# Fitting a nanobody to the helices of FlgN

The target site mixes two kinds of chemistry: leucines that favor burial away from water, and charged side chains that are costly to bury without a partner. A binder has to accommodate both. The target is the flagellar protein FlgN from Burkholderiaceae, possibly a single domain of it, and the binder is a 115-residue nanobody. All structures and outcomes here are computed, and none has been tested by experiment.

Target sequence: MTRGEAVKRLIMNLRGDLARYEAFGDLLEKQLLAALSHDGVEMSRINAEVLVLAETLSVNLKARRVLAASIVGGDGPATIGDVLAKLSAAPREVLSRESQRFAECVERCKRLNERNAELIVSQQEILQRVFQKGDDLYAPN

Starting nanobody: QVQLQESGGGLVQAGGSLRLSCAVSGISLSEVNLYWYRQAPGKQRELVAIILNDGITAYADSAKGRFTISRDNTKNTVYLQMDNLKPEDTAVYYCNALDRSGDYWGQGTQVTVSS

Numbering runs sequentially along each chain and follows no antibody scheme. Target residues are marked as such, and all others belong to the binder. Each trial is compared with the parent sequence, the best design up to that point.

## Trial 1: Y35H/I50T/Y59H/G102P

Problem. Which way does predicted affinity move with Y35H/I50T/Y59H/G102P, spread across all three CDRs?

Solution. Downward. H35 gains a hydrogen bond to target R115, but the smaller, polar T50 keeps only target L32 and L33 of the three leucines I50 covers, losing L36. R100 also loses its salt bridge to target E22. Positions 59 and 102 remain marginal. Poorer leucine coverage may contribute, though no single replacement can be blamed. The parent sequence stands.

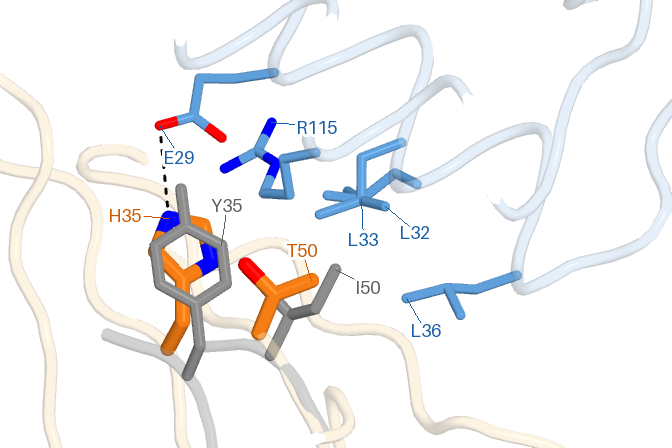
I50T and Y35H near target E29, L32, L33, L36 and R115, with old side chains gray, new ones orange and target residues blue. Only one of the repeated predictions is pictured each time, with dashes for its possible hydrogen bonds; the description keeps to bonds found in a majority of the models.

## Trial 2: D99S

Problem. By the best estimate, does D99S in CDR3 strengthen, weaken or preserve binding?

Solution. It roughly preserves it, by this estimate. D99 only grazes target R108 and R111, and serine still grazes R108. A few packing contacts lapse elsewhere, but the aspartate's charge appears to contribute little. Serine is not kept.

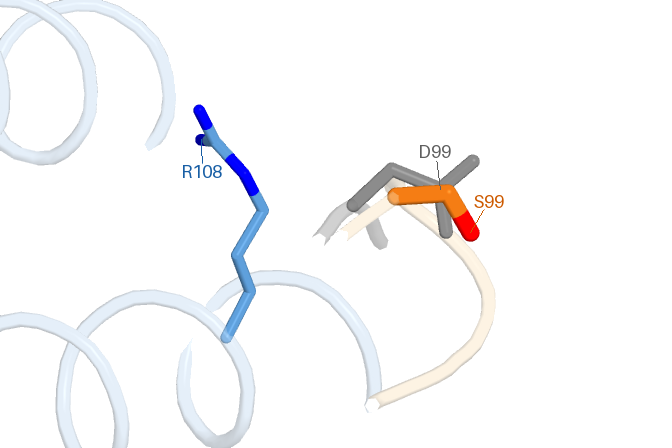
D99S beside target R108.

## Trial 3: A58M

Problem. Should A58M in CDR2 be considered a downgrade from the parent sequence?

Solution. Yes, a large predicted downgrade. A58 rests against target L33 and L36, whereas the methionine variant yields no reliable bound arrangement. Methionine suits leucines chemically, so the likely difficulty is too little room for its length. Alanine stays.

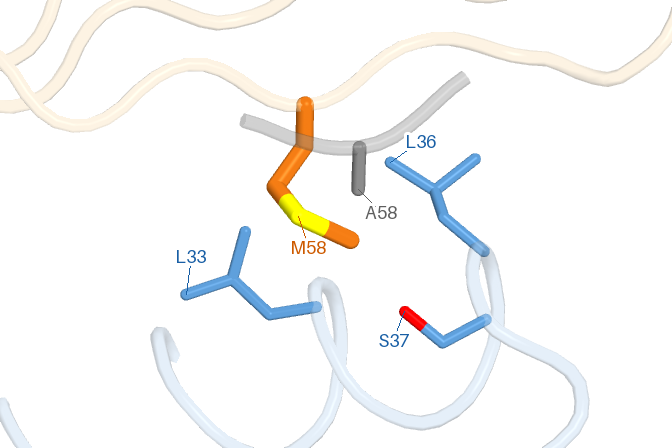
A58M with target L33, L36 and S37.

## Trial 4: I56D

Problem. What does I56D in CDR2 do to predicted affinity?

Solution. It raises it. Isoleucine hardly reaches target L33, while aspartate forms a salt bridge with target K30. D54 pairs with the same lysine, L52 packs against it, and N33 packs against target E29. An underused hydrophobic group seems to have given way to a useful charge. I56D enters the parent sequence.

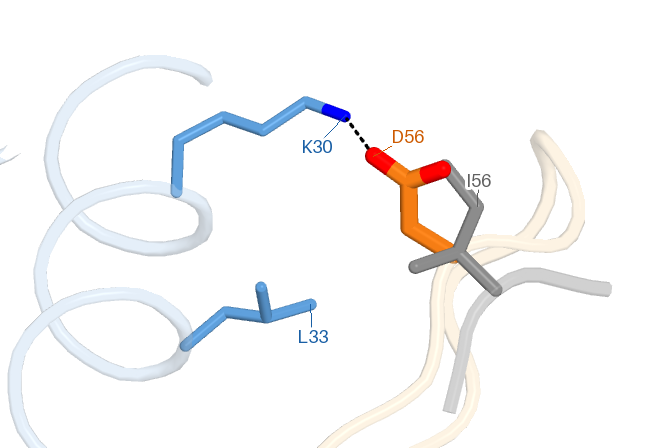
I56D with target K30 and L33.

## Trial 5: D99E

Problem. Explain what D99E in CDR3 does to modelled binding.

Solution. It enhances it. Either acid merely brushes target R108, so direct contact does not explain the gain. Nearby, the L98 backbone gains a hydrogen bond to target R108 and R100 a salt bridge to target E104, while L52 now packs against target E29. The longer side chain may let the loop settle differently. D99E is carried forward.

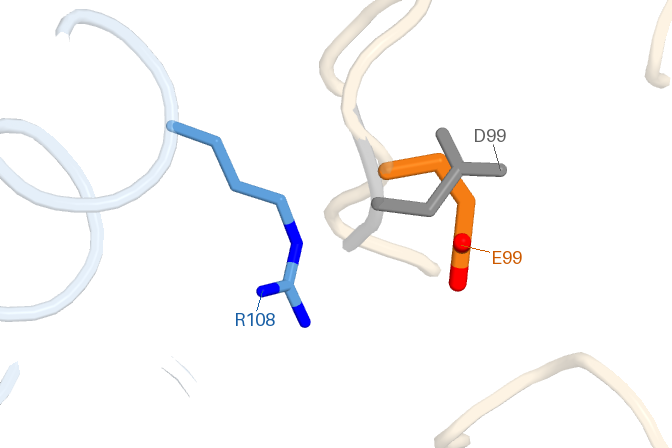
D99E beside target R108.

## Trial 6: L98F

Problem. In which direction does L98F in CDR3 move predicted affinity?

Solution. Downward. Phenylalanine packs against target R111, L112 and R115, as leucine does, but the backbone hydrogen bond to target R108 disappears, along with the bridge from R100 to target E104. The bulky, rigid ring plausibly displaces the loop. The parent sequence keeps leucine.

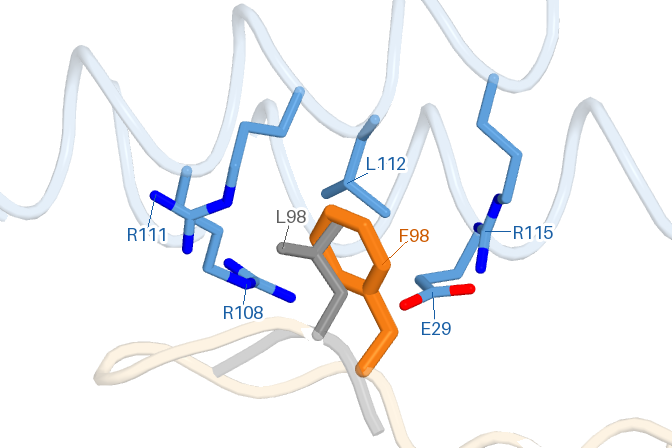
L98F among target E29, R108, R111, L112 and R115.

## Trial 7: N53R

Problem. Is N53R in CDR2 expected to strengthen, weaken or preserve binding?

Solution. It is expected to roughly preserve it. Asparagine has no persistent target contact. Arginine reaches target D26 for a salt bridge, but also approaches the positive target R108, and L52 loses its packing against target E29. These effects may cancel. The parent sequence is unchanged.

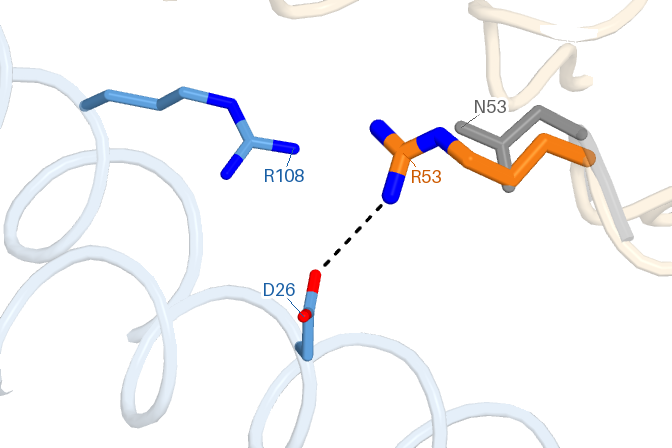
N53R with target D26 and R108.

## Trial 8: S101Y

Problem. Does S101Y in CDR3 count as a downgrade?

Solution. Yes, a large one in the prediction. Serine makes no lasting contact, and tyrosine adds packing against target E104. However, R100 leaves target C105, and the L98 backbone loses its hydrogen bond to target R108. In this version of the loop, the ring seems to fit at its neighbors' expense. Serine stays.

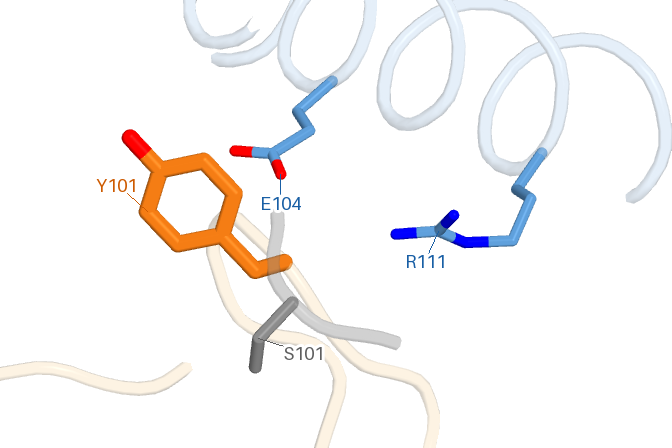
S101Y with target E104 and R111.

## Trial 9: Y59F

Problem. What does Y59F in CDR2 do to computed affinity?

Solution. It leaves it about the same. Both rings only skim target L36, so the tyrosine hydroxyl appears dispensable. L52 slips away from target E29 without evident cost. The replacement is not adopted here.

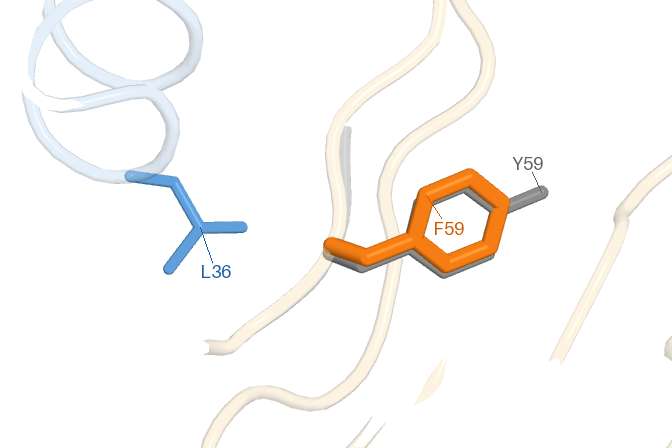
Y59F beside target L36.

## Trial 10: V32A

Problem. Explain how V32A in CDR1 affects predicted binding.

Solution. It leaves binding essentially unchanged. Neither valine nor alanine consistently touches the target, which probably explains why the smaller side chain is tolerated, although Y35 loses its packing against target L32. The parent sequence retains valine.

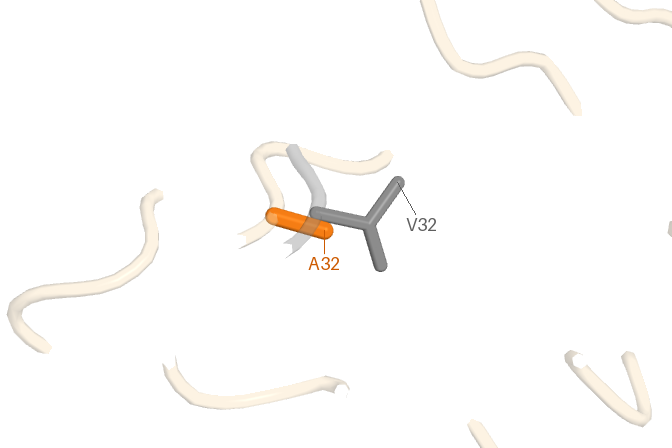
V32A, with no target residue close enough to be drawn.

## Trial 11: D103E

Problem. Where does predicted affinity go with D103E in CDR3?

Solution. It stays about level. Aspartate forms a salt bridge with target R115, whereas the longer glutamate loses it and only brushes target R111. That ion pair evidently adds little, perhaps because water competes for both charges. Aspartate stays.

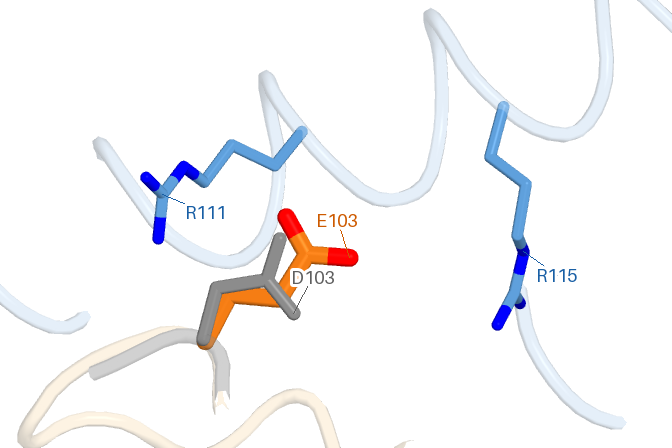
D103E with target R111 and R115.

## Trial 12: L52H

Problem. By the best estimate, does L52H in CDR2 strengthen, weaken or preserve binding?

Solution. It roughly preserves it, by this estimate. Leucine packs against target E29, K30 and L33, and histidine keeps all but K30. The bridges from D54 and D56 to target K30 vanish, as does the hydrogen bond from K64 to the target L36 backbone. The contacts do not explain this tolerance, which cautions against crediting those bridges alone for trial 4. The parent sequence stands.

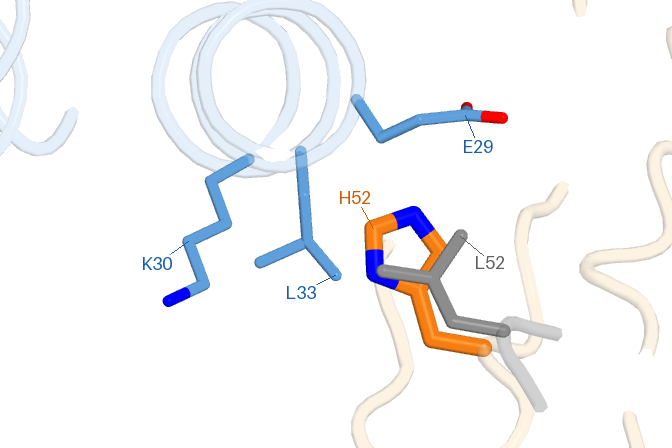
L52H with target E29, K30 and L33.

## Trial 13: D54E/D56R/E99D/R100S

Problem. Should D54E/D56R/E99D/R100S, in CDR2 and CDR3, be considered a downgrade?

Solution. Yes, a large predicted downgrade, with no dependable placement on the target. In the parent sequence, D54 and D56 pair with target K30, E99 grazes target R108, and R100 engages target E104 and C105. Arginine at 56 could repel the lysine, and serine at 100 cannot form a salt bridge, but their effects are not separable. None of the replacements is kept.

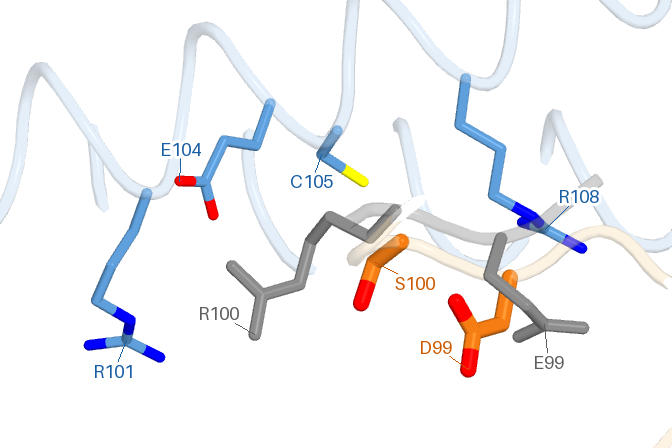
R100S and E99D with target R101, E104, C105 and R108.

## Trial 14: L98G

Problem. What does L98G in CDR3 do to predicted affinity?

Solution. It reduces it. Glycine gives up leucine's packing against target R111, L112 and R115 and the backbone hydrogen bond to target R108. N96 also loses its hydrogen bond to target R115, and I50 its contact with target L36. Together with L98F, this suggests a space that needs filling but is selective about shape. Leucine stays.

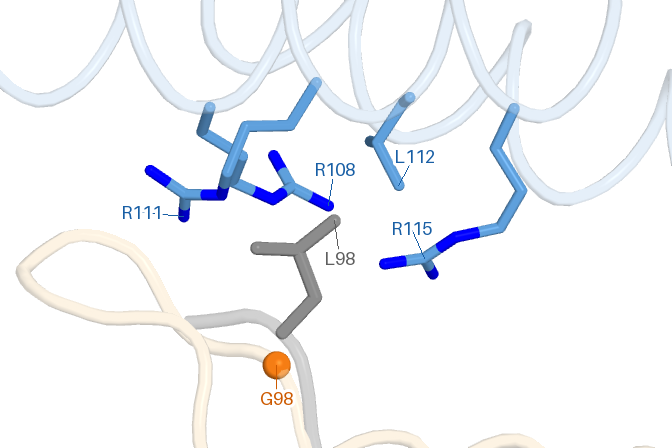
L98G with target R108, R111, L112 and R115.

## Trial 15: N33P/N53R/Y59F/L98M

Problem. Explain what N33P/N53R/Y59F/L98M, spanning all three CDRs, does to modelled binding.

Solution. It enhances it. P33 keeps asparagine's packing against target E29 without the hydrogen bond. R53 bridges to both target D26 and E29, though it lies near target R108, and F59 still skims target L36. Flexible M98 preserves packing against target R111, L112 and R115. Its backbone bond to target R108 lapses, while the E99 backbone gains one to target R111. The bridges to target K30 and the hydrogen bond from Y35 to target E29 are lost.

N53R and Y59F are each neutral alone, so the gain may come from the other replacements or from the combination. All four enter the parent sequence.

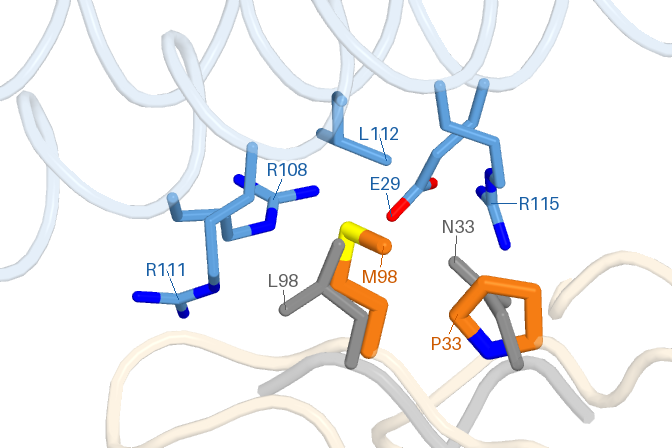
L98M and N33P with target E29, R108, R111, L112 and R115.

## Trial 16: Y35I/D56K/F59Y/M98E

Problem. Which way does predicted affinity move with Y35I/D56K/F59Y/M98E, across the three CDRs?

Solution. Sharply downward. I35 still touches target R115 but lacks tyrosine's hydrogen bond to it and its packing against target L32. K56 packs against target L33, and position 59 remains marginal. E98 forms a salt bridge with target R111 but stops packing against target R115. I50 loses target L32, L33 and L36 altogether. That lost hydrophobic contact plausibly outweighs the new ion pair, although no one replacement is isolated. The parent sequence stands.

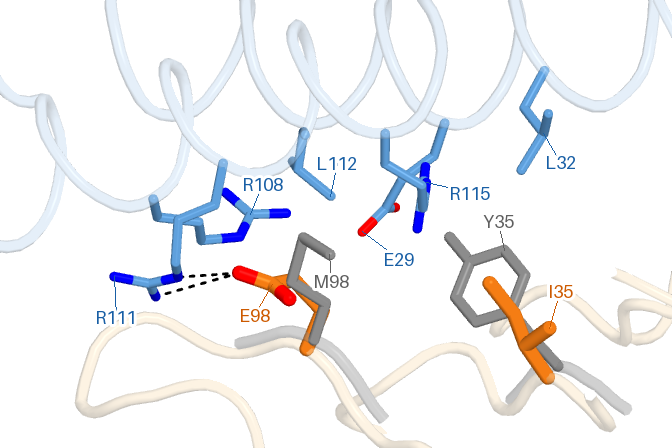
M98E and Y35I with target E29, L32, R108, R111, L112 and R115.

## Trial 17: A58G/E99D/R100G/S101Y

Problem. Is A58G/E99D/R100G/S101Y, in CDR2 and CDR3, expected to strengthen, weaken or preserve binding?

Solution. It is expected to roughly preserve it. G58 loosens contact with target L33 and L36, and D99 lacks the backbone bond to target R111. G100 trades arginine's bridges to target E22 and E104 for a backbone hydrogen bond to E104. Y101 packs against that same glutamate, and Y37 gains a hydrogen bond to target R115. Glycine at 100 may make room for the tyrosine that is so costly in trial 8, but this is not tested separately. The set is not kept.

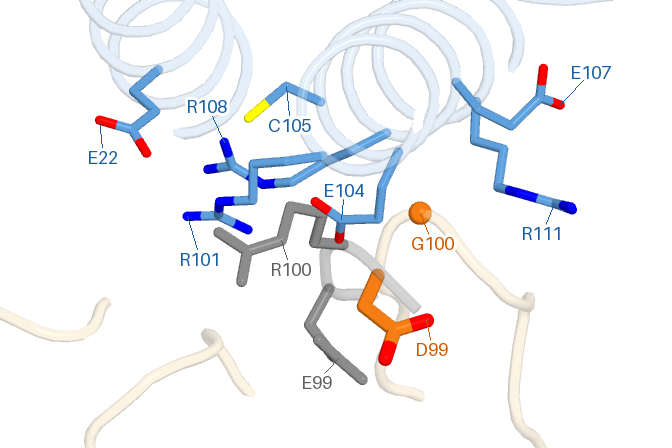
R100G and E99D with target E22, R101, E104, C105, E107, R108 and R111.

## Trial 18: Y35D

Problem. Is Y35D in CDR1 a downgrade from the parent sequence?

Solution. Yes, a predicted downgrade. Tyrosine packs against target L32 and R115 and hydrogen-bonds to the arginine. Aspartate offers a salt bridge to R115 but none of that packing. R53 also loses target E29, and N96 loses target R115, despite new hydrogen bonds from K64 and the M98 backbone. The ring's bulk seems more valuable here than a complementary charge. Tyrosine stays.

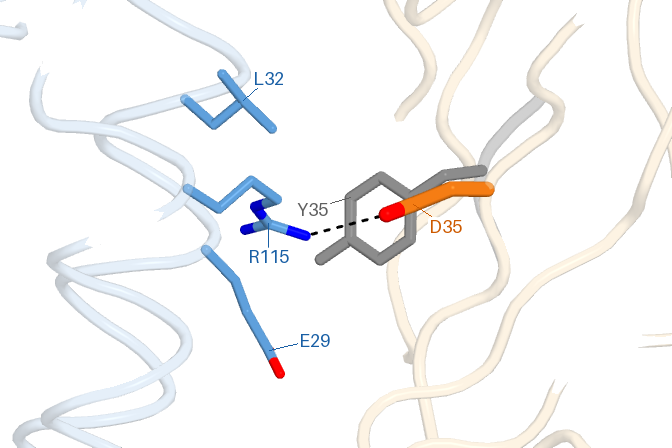
Y35D with target E29, L32 and R115.

## The resulting design

The best design comes from trial 15 and carries N33P/N53R/I56D/Y59F/L98M/D99E. It is predicted to bind far better than the starting nanobody, with a confidently modelled interface.

Final sequence: QVQLQESGGGLVQAGGSLRLSCAVSGISLSEVPLYWYRQAPGKQRELVAIILRDGDTAFADSAKGRFTISRDNTKNTVYLQMDNLKPEDTAVYYCNAMERSGDYWGQGTQVTVSS

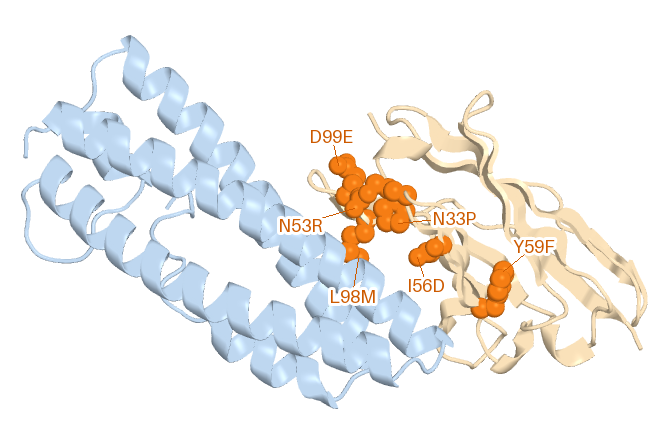
The whole final complex, with the target pale blue, the binder pale orange and side chains that differ from the start as orange spheres.

## What this target asks of a binder

The predictions favor close hydrophobic coverage of target L32, L33 and L36, supplied by framework L47, I50, L52 and a small residue at 58. Against target R111, L112 and R115, they favor leucine or methionine at 98. Tyrosine at 35 links the two patches, combining a ring for packing with a hydroxyl for hydrogen bonding.

Around these contacts, the predictions favor aspartate at 56 and glutamate at 99. In the final model, P33 rests on target E29, R53 pairs with target D26 and E29, and R100 with target E22 and E104, while D61 and N96 hydrogen-bond to target H38 and R115. Individual salt bridges often prove dispensable, and positions 32, 59 and 103 tolerate the modest changes tried.

The predictions argue against methionine at 58, phenylalanine or glycine at 98, and tyrosine at 101 in an otherwise unchanged loop. They also disfavor giving up established packing, as at 35, to gain a salt bridge.